The surface this nanobody covers is built mostly from β-strands, where charged side chains lie among small hydrophobic patches. It belongs to an AMP-binding enzyme from Streptomyces aidingensis, possibly a single domain of it.

Target sequence: MTGRAGLGLSVRPGTLGAVDSYEGAATLVADSIPTEVTAVLRVEPGGPFPCWLGHLLGPDADLYDAYGATELRLELPSGRAGRVVPRQHHEGAGRLDVQGSGPAPF

Starting nanobody: QVQLVESGGGLVQAGGSLRLSCAASGSISSILETGWYRQAPGKQRELVAAITSRGITNYADSVKGRFTLSRDNAKNTVYLQMNSLKPEDTAVYYCNVEAIRDYWGQGTQVTVSS

A model of the two together, with the target as the first chain:
């Protein structure tokens, strides 16, 4: 429940069920192997279509393995999930940049 | 449009200190994260230090204990205090604000000699 209560940020009055950002706990599932991470995500307007992106904070070794995975999925405490593509692992910082594929789960 | 302006870079001897500043020329709404990246010649731009809107800090291991990020919301300015500088810290340092889009500064050169 912490994610929802702490992540009411960026929800505009009158917008049902939509938020433009998420900062909180998540589970990164890399080829079926789960890792607990902190996700910092946003929806970005512009370009040919709306997209979502951001970064994940977690153990460096697990993020290194996820960077090389065939499939990455990000599961949120709400029960929603979204696919992500890794963009850059910041080795030594426990940080993996990701680009969302498909609808944002937040 | 809003511009980020870095200052405080320069040449310093190993063991010395520098303080980088980054100021925005206007308001940026819905900031998620503010921080510093660096890029040395022939290398990818890498994270140095960042702080989220909720105050979660993230430092590269190579700078932990030596660099400190701070933010002055009243002045709309973020700082990077760099102590115990090493030659391997030599790079162009970029300010970044992650909001509805990414904002980047022009970069400021930091060169650590000997």
């Amino acid at each position: 429940m912490t994610g929802r209560a702490g992540l009411g940020l960026s929800v505009r009055p009158g917008t049902l069920g939509a938020v433009d950002s998420y900062e909180g706990a998540a589970t990164l599932v890399a080829d079926s192997i789960p890792t607990e991470v902190t996700a910092v995500l946003r929806v970005e307007p512009g370009g040919p279509f709306p997209c979502w992106l951001g970064h994940l904070l977690g153990p460096d070794a697990d993020l290194y393995d996820a960077y090389g995975a065939t499939e990455l999925r990000l599961e949120l405490p709400s029960g929603r999930a979204g696919r992500v593509v890794p963009r850059q692992h910041h080795e030594g910082a426990g940080r993996l940049d990701v680009q969302g594929s498909g609808p944002a789960p937040f | 449009q809003v511009q980020l302006v870095e200052s405080g870079g320069g040449l310093v001897q190993a063991g010395g200190s520098l303080r980088l500043s980054c100021a925005a020329s206007g308001s940026i709404s819905s900031i998620l994260e503010t921080g510093w990246y660096r890029q040395a010649p022939g290398k990818q731009r890498e994270l140095v230090a960042a702080i989220t809107s909720r105050g979660i800090t993230n430092y590269a291991d190579s700078v932990k204990g030596r660099f400190t990020l701070s933010r002055d919301n009243a002045k709309n300015t973020v700082y990077l205090q760099m102590n115990s500088l090493k030659p391997e810290d030599t790079a162009v340092y970029y300010c970044n604000v992650e909001a509805i889009r990414d904002y980047w500064g022009q970069g400021t050169q930091v060169t650590v000699s000997s």

All structures and binding effects described here come from computer prediction, with no laboratory measurement. Residues are numbered sequentially along each chain, not by an antibody scheme. Each trial mutates the parent, meaning the best design so far.

## Trial 1: Y59H and E98D

The binder's Tyr59, in CDR2, only brushes target Gly92 and Ala93, while Glu98, in CDR3, packs against target Arg42 and forms a salt bridge with it. Our model estimates that Y59H with E98D diminishes binding, so the parent stays. The variant has no reliable placement. Aspartate may be too short to reach the arginine, though the mutations are not tested separately.

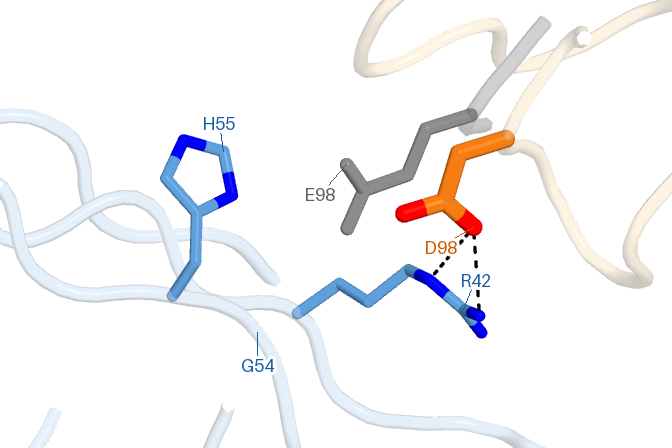
E98D near target Arg42, Gly54 and His55, with the old side chain gray, the new one orange and target residues blue. Only one of the repeated predictions is pictured each time, with dashes for its possible hydrogen bonds; a bond that most other predictions lack is treated as absent in the text.

## Trial 2: E98G and A99V

E98G removes the side chain paired with target Arg42, and A99V enlarges a neighbour whose backbone hydrogen-bonds to that arginine. Together they seem to leave predicted affinity lower, and both are dropped. No dependable pose emerges. The missing charge or crowding by valine could be responsible.

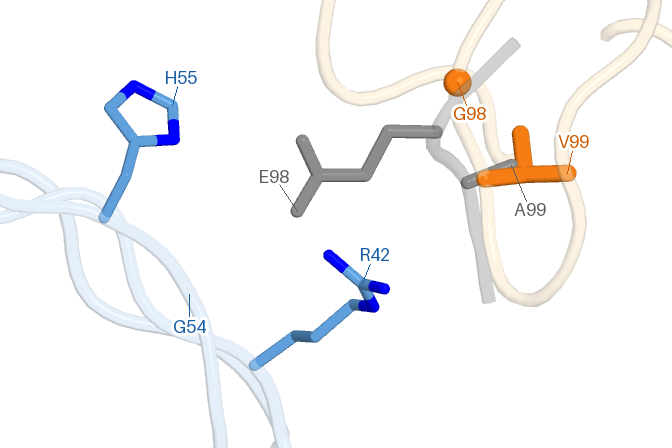
E98G and A99V near target Arg42, Gly54 and His55.

## Trial 3: N58R

The binder's Asn58, in CDR2, rests on target Leu57 and hydrogen-bonds to Arg95 and the backbone of Ala93. Following N58R, the binder is expected to bind far less tightly, and the parent stays. The model cannot place it with confidence. A long, positive side chain probably suits this spot beside target Arg95 poorly.

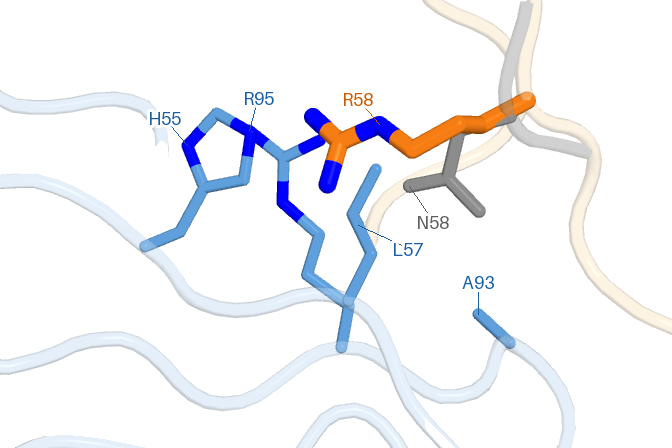
N58R, overlaid on the parent's pose, near target His55, Leu57, Ala93 and Arg95.

## Trial 4: L32N and I56V

The binder's Leu32, in CDR1, packs against target Ser21 and Arg42, while Ile56, in CDR2, grazes Glu23, Thr38 and Leu57. Our model estimates that L32N with I56V sharply diminishes binding, so neither is kept. The pose becomes uncertain. Polar asparagine may be a poor substitute for leucine's packing, but I56V could also contribute.

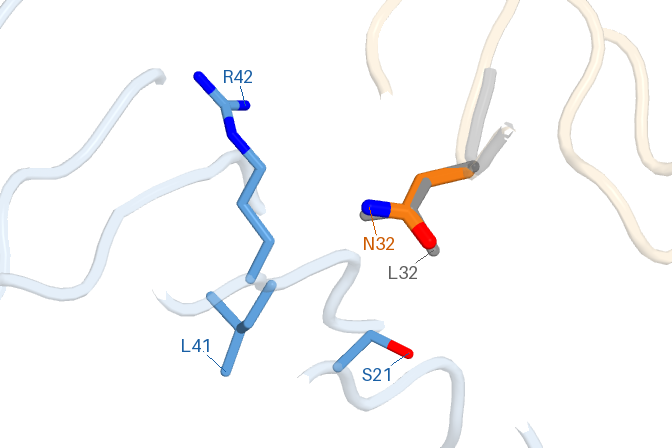
L32N, overlaid on the parent's pose, near target Ser21, Leu41 and Arg42.

## Trial 5: L32M

L32M replaces the same leucine, against target Ser21 and Arg42, with a flexible, unbranched side chain. This appears to leave predicted affinity much lower, and the leucine stays. No convincing complex is found. Since methionine is also hydrophobic, leucine's branched shape probably matters.

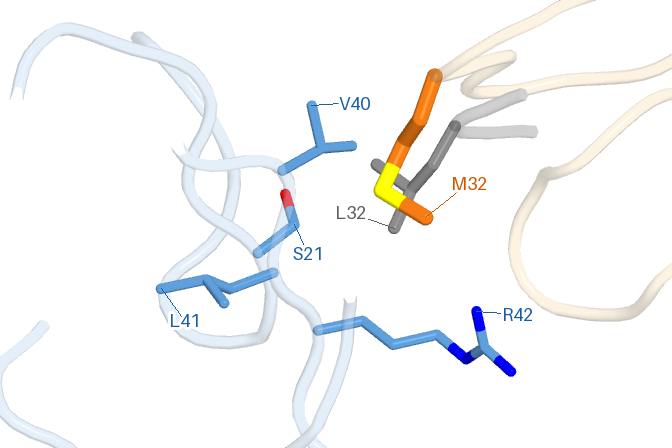
L32M near target Ser21, Val40, Leu41 and Arg42.

## Trial 6: N58V

N58V puts a nonpolar side chain where the binder's asparagine contacts target Leu57, Ala93 and Arg95. Following this mutation, modelled binding is far weaker, and the parent stands. The placement is unreliable. Valine might pack on Leu57, but it cannot reproduce the amide's hydrogen bonds.

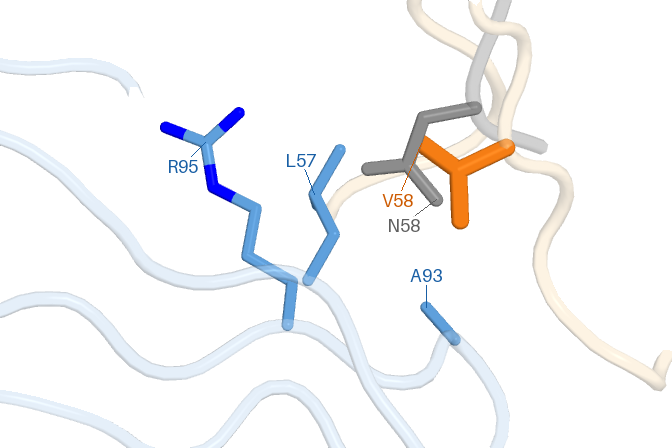
N58V near target Leu57, Ala93 and Arg95.

## Trial 7: E33H and N58V

The binder's Glu33, in CDR1, hydrogen-bonds to target His55 and forms a salt bridge with Arg95, which Asn58 also contacts. Our model estimates that E33H with N58V greatly diminishes binding, and both are discarded. The variant finds no trustworthy pose. N58V alone already does this, so we learn little about E33H.

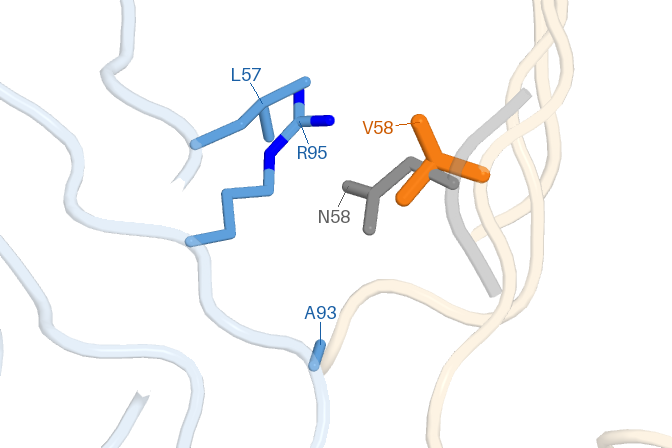
N58V, overlaid on the parent's pose, near target Leu57, Ala93 and Arg95.

## Trial 8: L32R and I56Y

L32R adds positive charge where the binder's leucine packs on target Ser21 and Arg42, and I56Y adds a ring where isoleucine skims Glu23, Thr38 and Leu57. Predicted affinity seems to end up much lower, so the parent stays. The docking is again doubtful. Losing leucine's shape is a plausible cause, perhaps compounded by repulsion from Arg42, though tyrosine's role is unresolved.

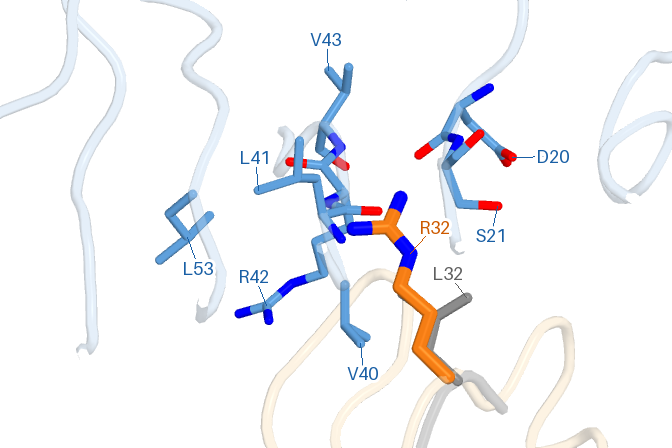
L32R, overlaid on the parent's pose, near target Asp20, Ser21 and Val40 through Val43.

## Trial 9: R54G

The binder's Arg54, in CDR2, packs on target Glu23 and hydrogen-bonds to its backbone. Following R54G, the binder is predicted to bind more tightly, and this variant becomes the parent.

The glycine hardly contacts Glu23, and the pose shifts. Binder Thr52 now packs on target Val40 and Ile56 on Glu23, while Asp61 approaches the like-charged target Asp60. Binder Leu32 leaves target Ser21, and framework residues Tyr37 and Arg45 lose hydrogen bonds to target Arg95 and Gln88, respectively. Removing a bulky side chain may let CDR2 settle closer, outweighing the lost contacts.

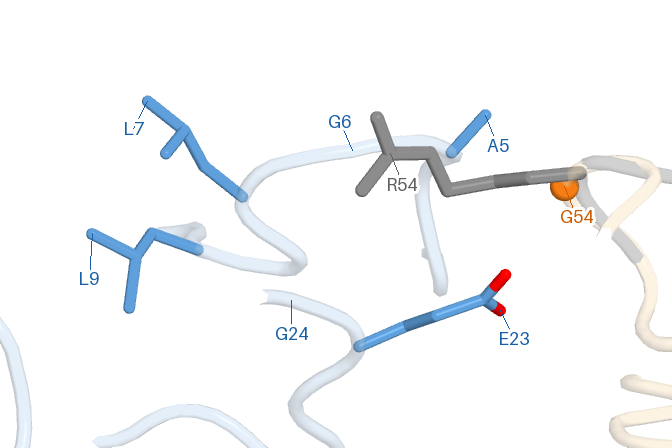
R54G near target Ala5, Gly6, Leu7, Leu9, Glu23 and Gly24.

## Trial 10: Y59L

Y59L replaces the binder tyrosine lying at the fringe of target Gly92 and Ala93. Our model estimates that it leaves binding essentially unchanged, and the parent is retained. Leucine makes equally faint contact, although binder Asn58 regains its hydrogen bond to target Arg95. The ring probably contributes little.

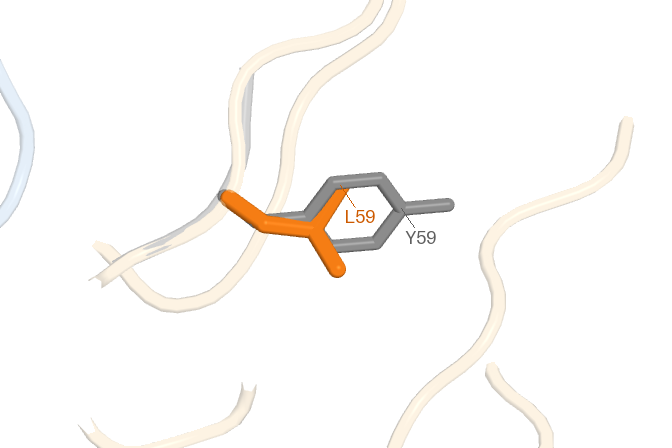
Y59L, with no target residue close enough to be drawn.

## Trial 11: I56V and N58D

In this parent, binder Ile56 packs on target Glu23, while Asn58 lies on Leu57 and hydrogen-bonds to the Ala93 backbone. I56V with N58D would seem to leave predicted affinity far lower, and neither is carried forward. The model offers no firm pose. Aspartate keeps asparagine's size but loses its hydrogen-bond donor, which may matter, as may valine's shorter reach.

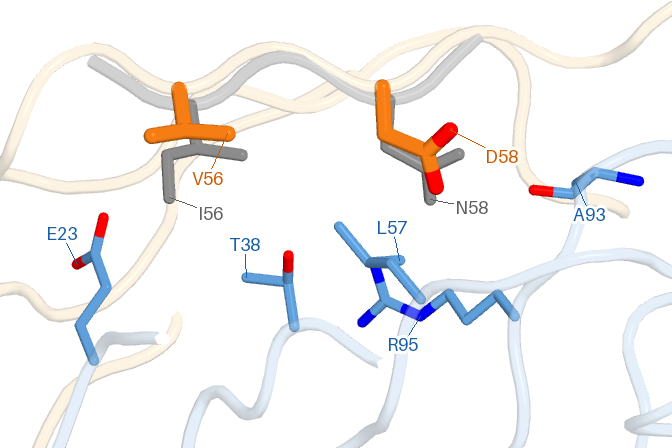
N58D and I56V, overlaid on the parent's pose, near target Glu23, Thr38, Leu57, Ala93 and Arg95.

## Trial 12: E33A and S53R

The binder's Glu33 bonds with target His55 and Arg95, while Ser53, in CDR2, scarcely reaches Glu23. Following E33A and S53R, the binder is expected to bind more tightly, and both enter the parent.

Binder Ala33 only grazes target His55, and Arg53 remains marginal to Glu23. Elsewhere, the binder gains backbone hydrogen bonds from Gly54 to target Glu23 and from Ile100 to Arg42. Binder Glu98 trades its Arg42 salt bridge for a hydrogen bond to His55, Thr52 leaves Val40, and Asp61 moves away from Asp60. Alanine may make room for Glu98, and arginine may complement Glu23 at a distance, but neither can be credited alone.

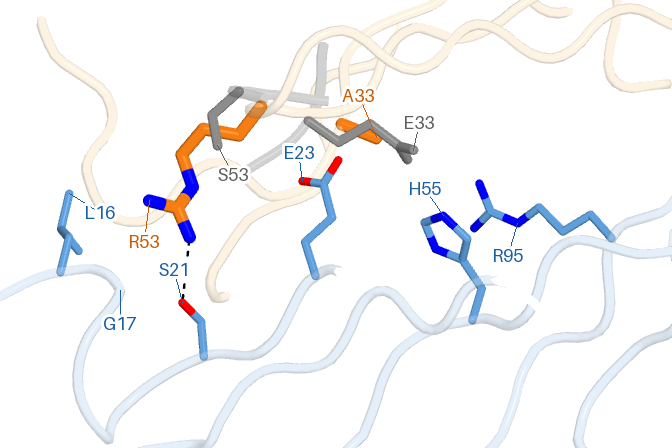
E33A and S53R near target Leu16, Gly17, Ser21, Glu23, His55 and Arg95.

## Trial 13: T52V

The binder's Thr52, in CDR2, hydrogen-bonds to target Glu23, and T52V swaps its hydroxyl for a methyl group. Our model estimates that this severely diminishes binding, so the parent stays. The variant cannot be placed reliably. With shape nearly preserved, the lost hydrogen bond is the likely cause.

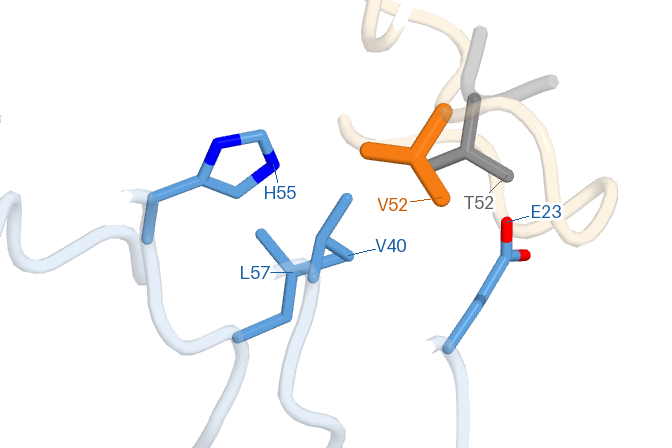
T52V, overlaid on the parent's pose, near target Glu23, Val40, His55 and Leu57.

## Trial 14: N58V

N58V returns in the current parent, where binder Asn58 still packs on target Leu57 and bonds to the Ala93 backbone. It appears to leave predicted affinity much lower and is dropped. No credible pose results, suggesting that the amide matters in this background too.

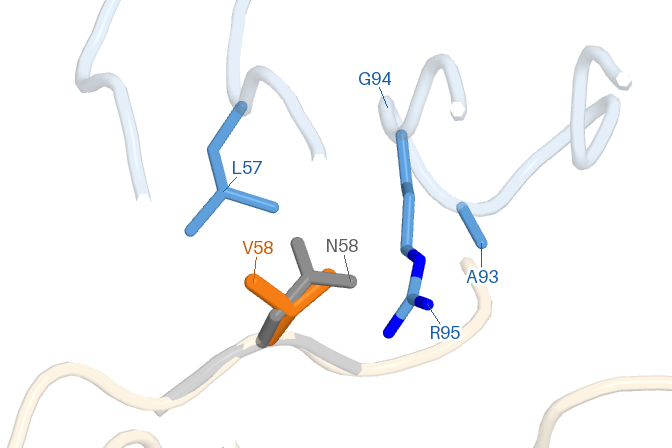
N58V, overlaid on the parent's pose, near target Leu57, Ala93, Gly94 and Arg95.

## Trial 15: Y59L

Y59L again replaces a binder tyrosine that only skims target Gly92 and Ala93. Following it, the binder is predicted to bind about as tightly as the parent, which is retained. The pose shifts, but leucine stays peripheral, consistent with this side chain doing little at the interface.

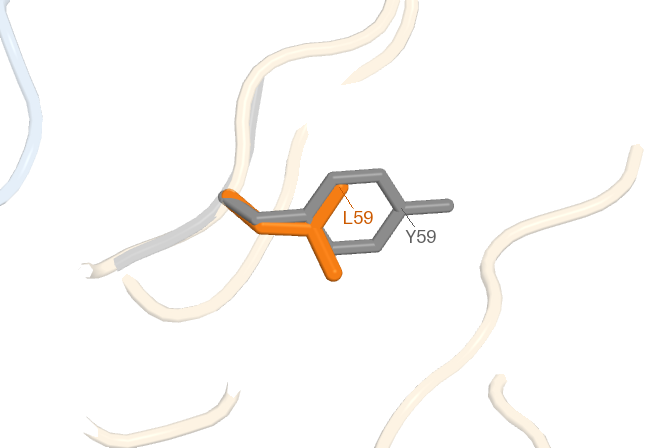
Y59L, with no target residue near enough to appear.

## Trial 16: T52S

T52S removes a methyl group from the binder threonine that hydrogen-bonds to target Glu23. Our model estimates that it boosts binding, and the mutation is kept.

Serine preserves the hydrogen bond and packs on target Val40. As the pose shifts, binder Leu32 gains packing on target Gly54 and His55, and Ser30 gains a backbone hydrogen bond to Arg42 while Ile100 loses its own. A smaller side chain that retains the hydroxyl probably allows a closer fit.

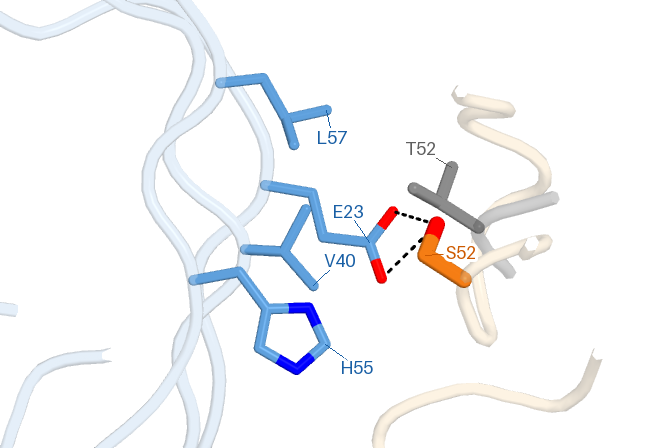
T52S near target Glu23, Val40, His55 and Leu57.

## What this target wants from a binder

The best design carries E33A, T52S, S53R and R54G. It is predicted to bind far better than the starting nanobody, with a confidently modelled interface.

Final sequence: QVQLVESGGGLVQAGGSLRLSCAASGSISSILATGWYRQAPGKQRELVAAISRGGITNYADSVKGRFTLSRDNAKNTVYLQMNSLKPEDTAVYYCNVEAIRDYWGQGTQVTVSS

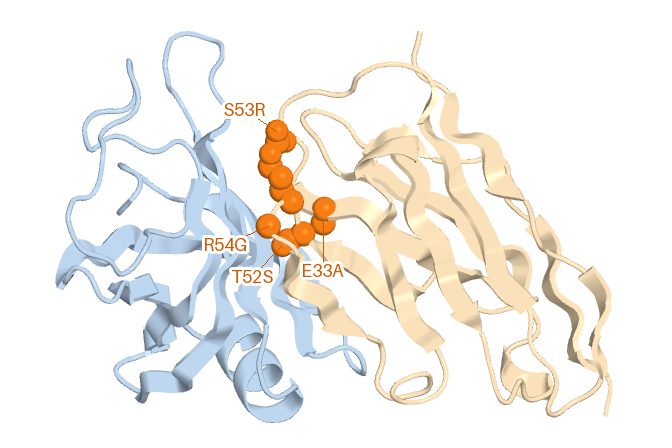
The whole final complex, with the target pale blue, the binder pale orange and side chains that differ from the start as orange spheres.

The predictions favor leucine at binder position 32, packed against target Val40, Leu41, Arg42, Gly54 and His55. Around target Glu23, they favor a small hydroxyl side chain at 52 and glycine at 54, whose backbone supplies a hydrogen bond. Binder Ile56 packs alongside on Glu23 and Thr38, though it is never varied alone, and Ala33 and Arg53 are supported only as a pair.

They also favor asparagine at 58, against target Leu57. Its hydrogen bonds are absent from the final model, so the contacts do not fully explain this preference. Glutamate appears worth keeping at 98, where it ends up paired with target Arg95, although that evidence comes from double mutants.

The backbones of binder Ser30 and Ala99 hold target Arg42. In the framework, Leu47 packs on target His90, Ala93 and Arg95, and Asp61 bonds to the Gly92 backbone despite again lying near the like-charged Asp60. Position 59 accepts tyrosine or leucine.

The changes to avoid, by these predictions, are replacing Leu32 even with methionine, putting a charged or nonpolar residue at 58, and removing the hydroxyl at 52.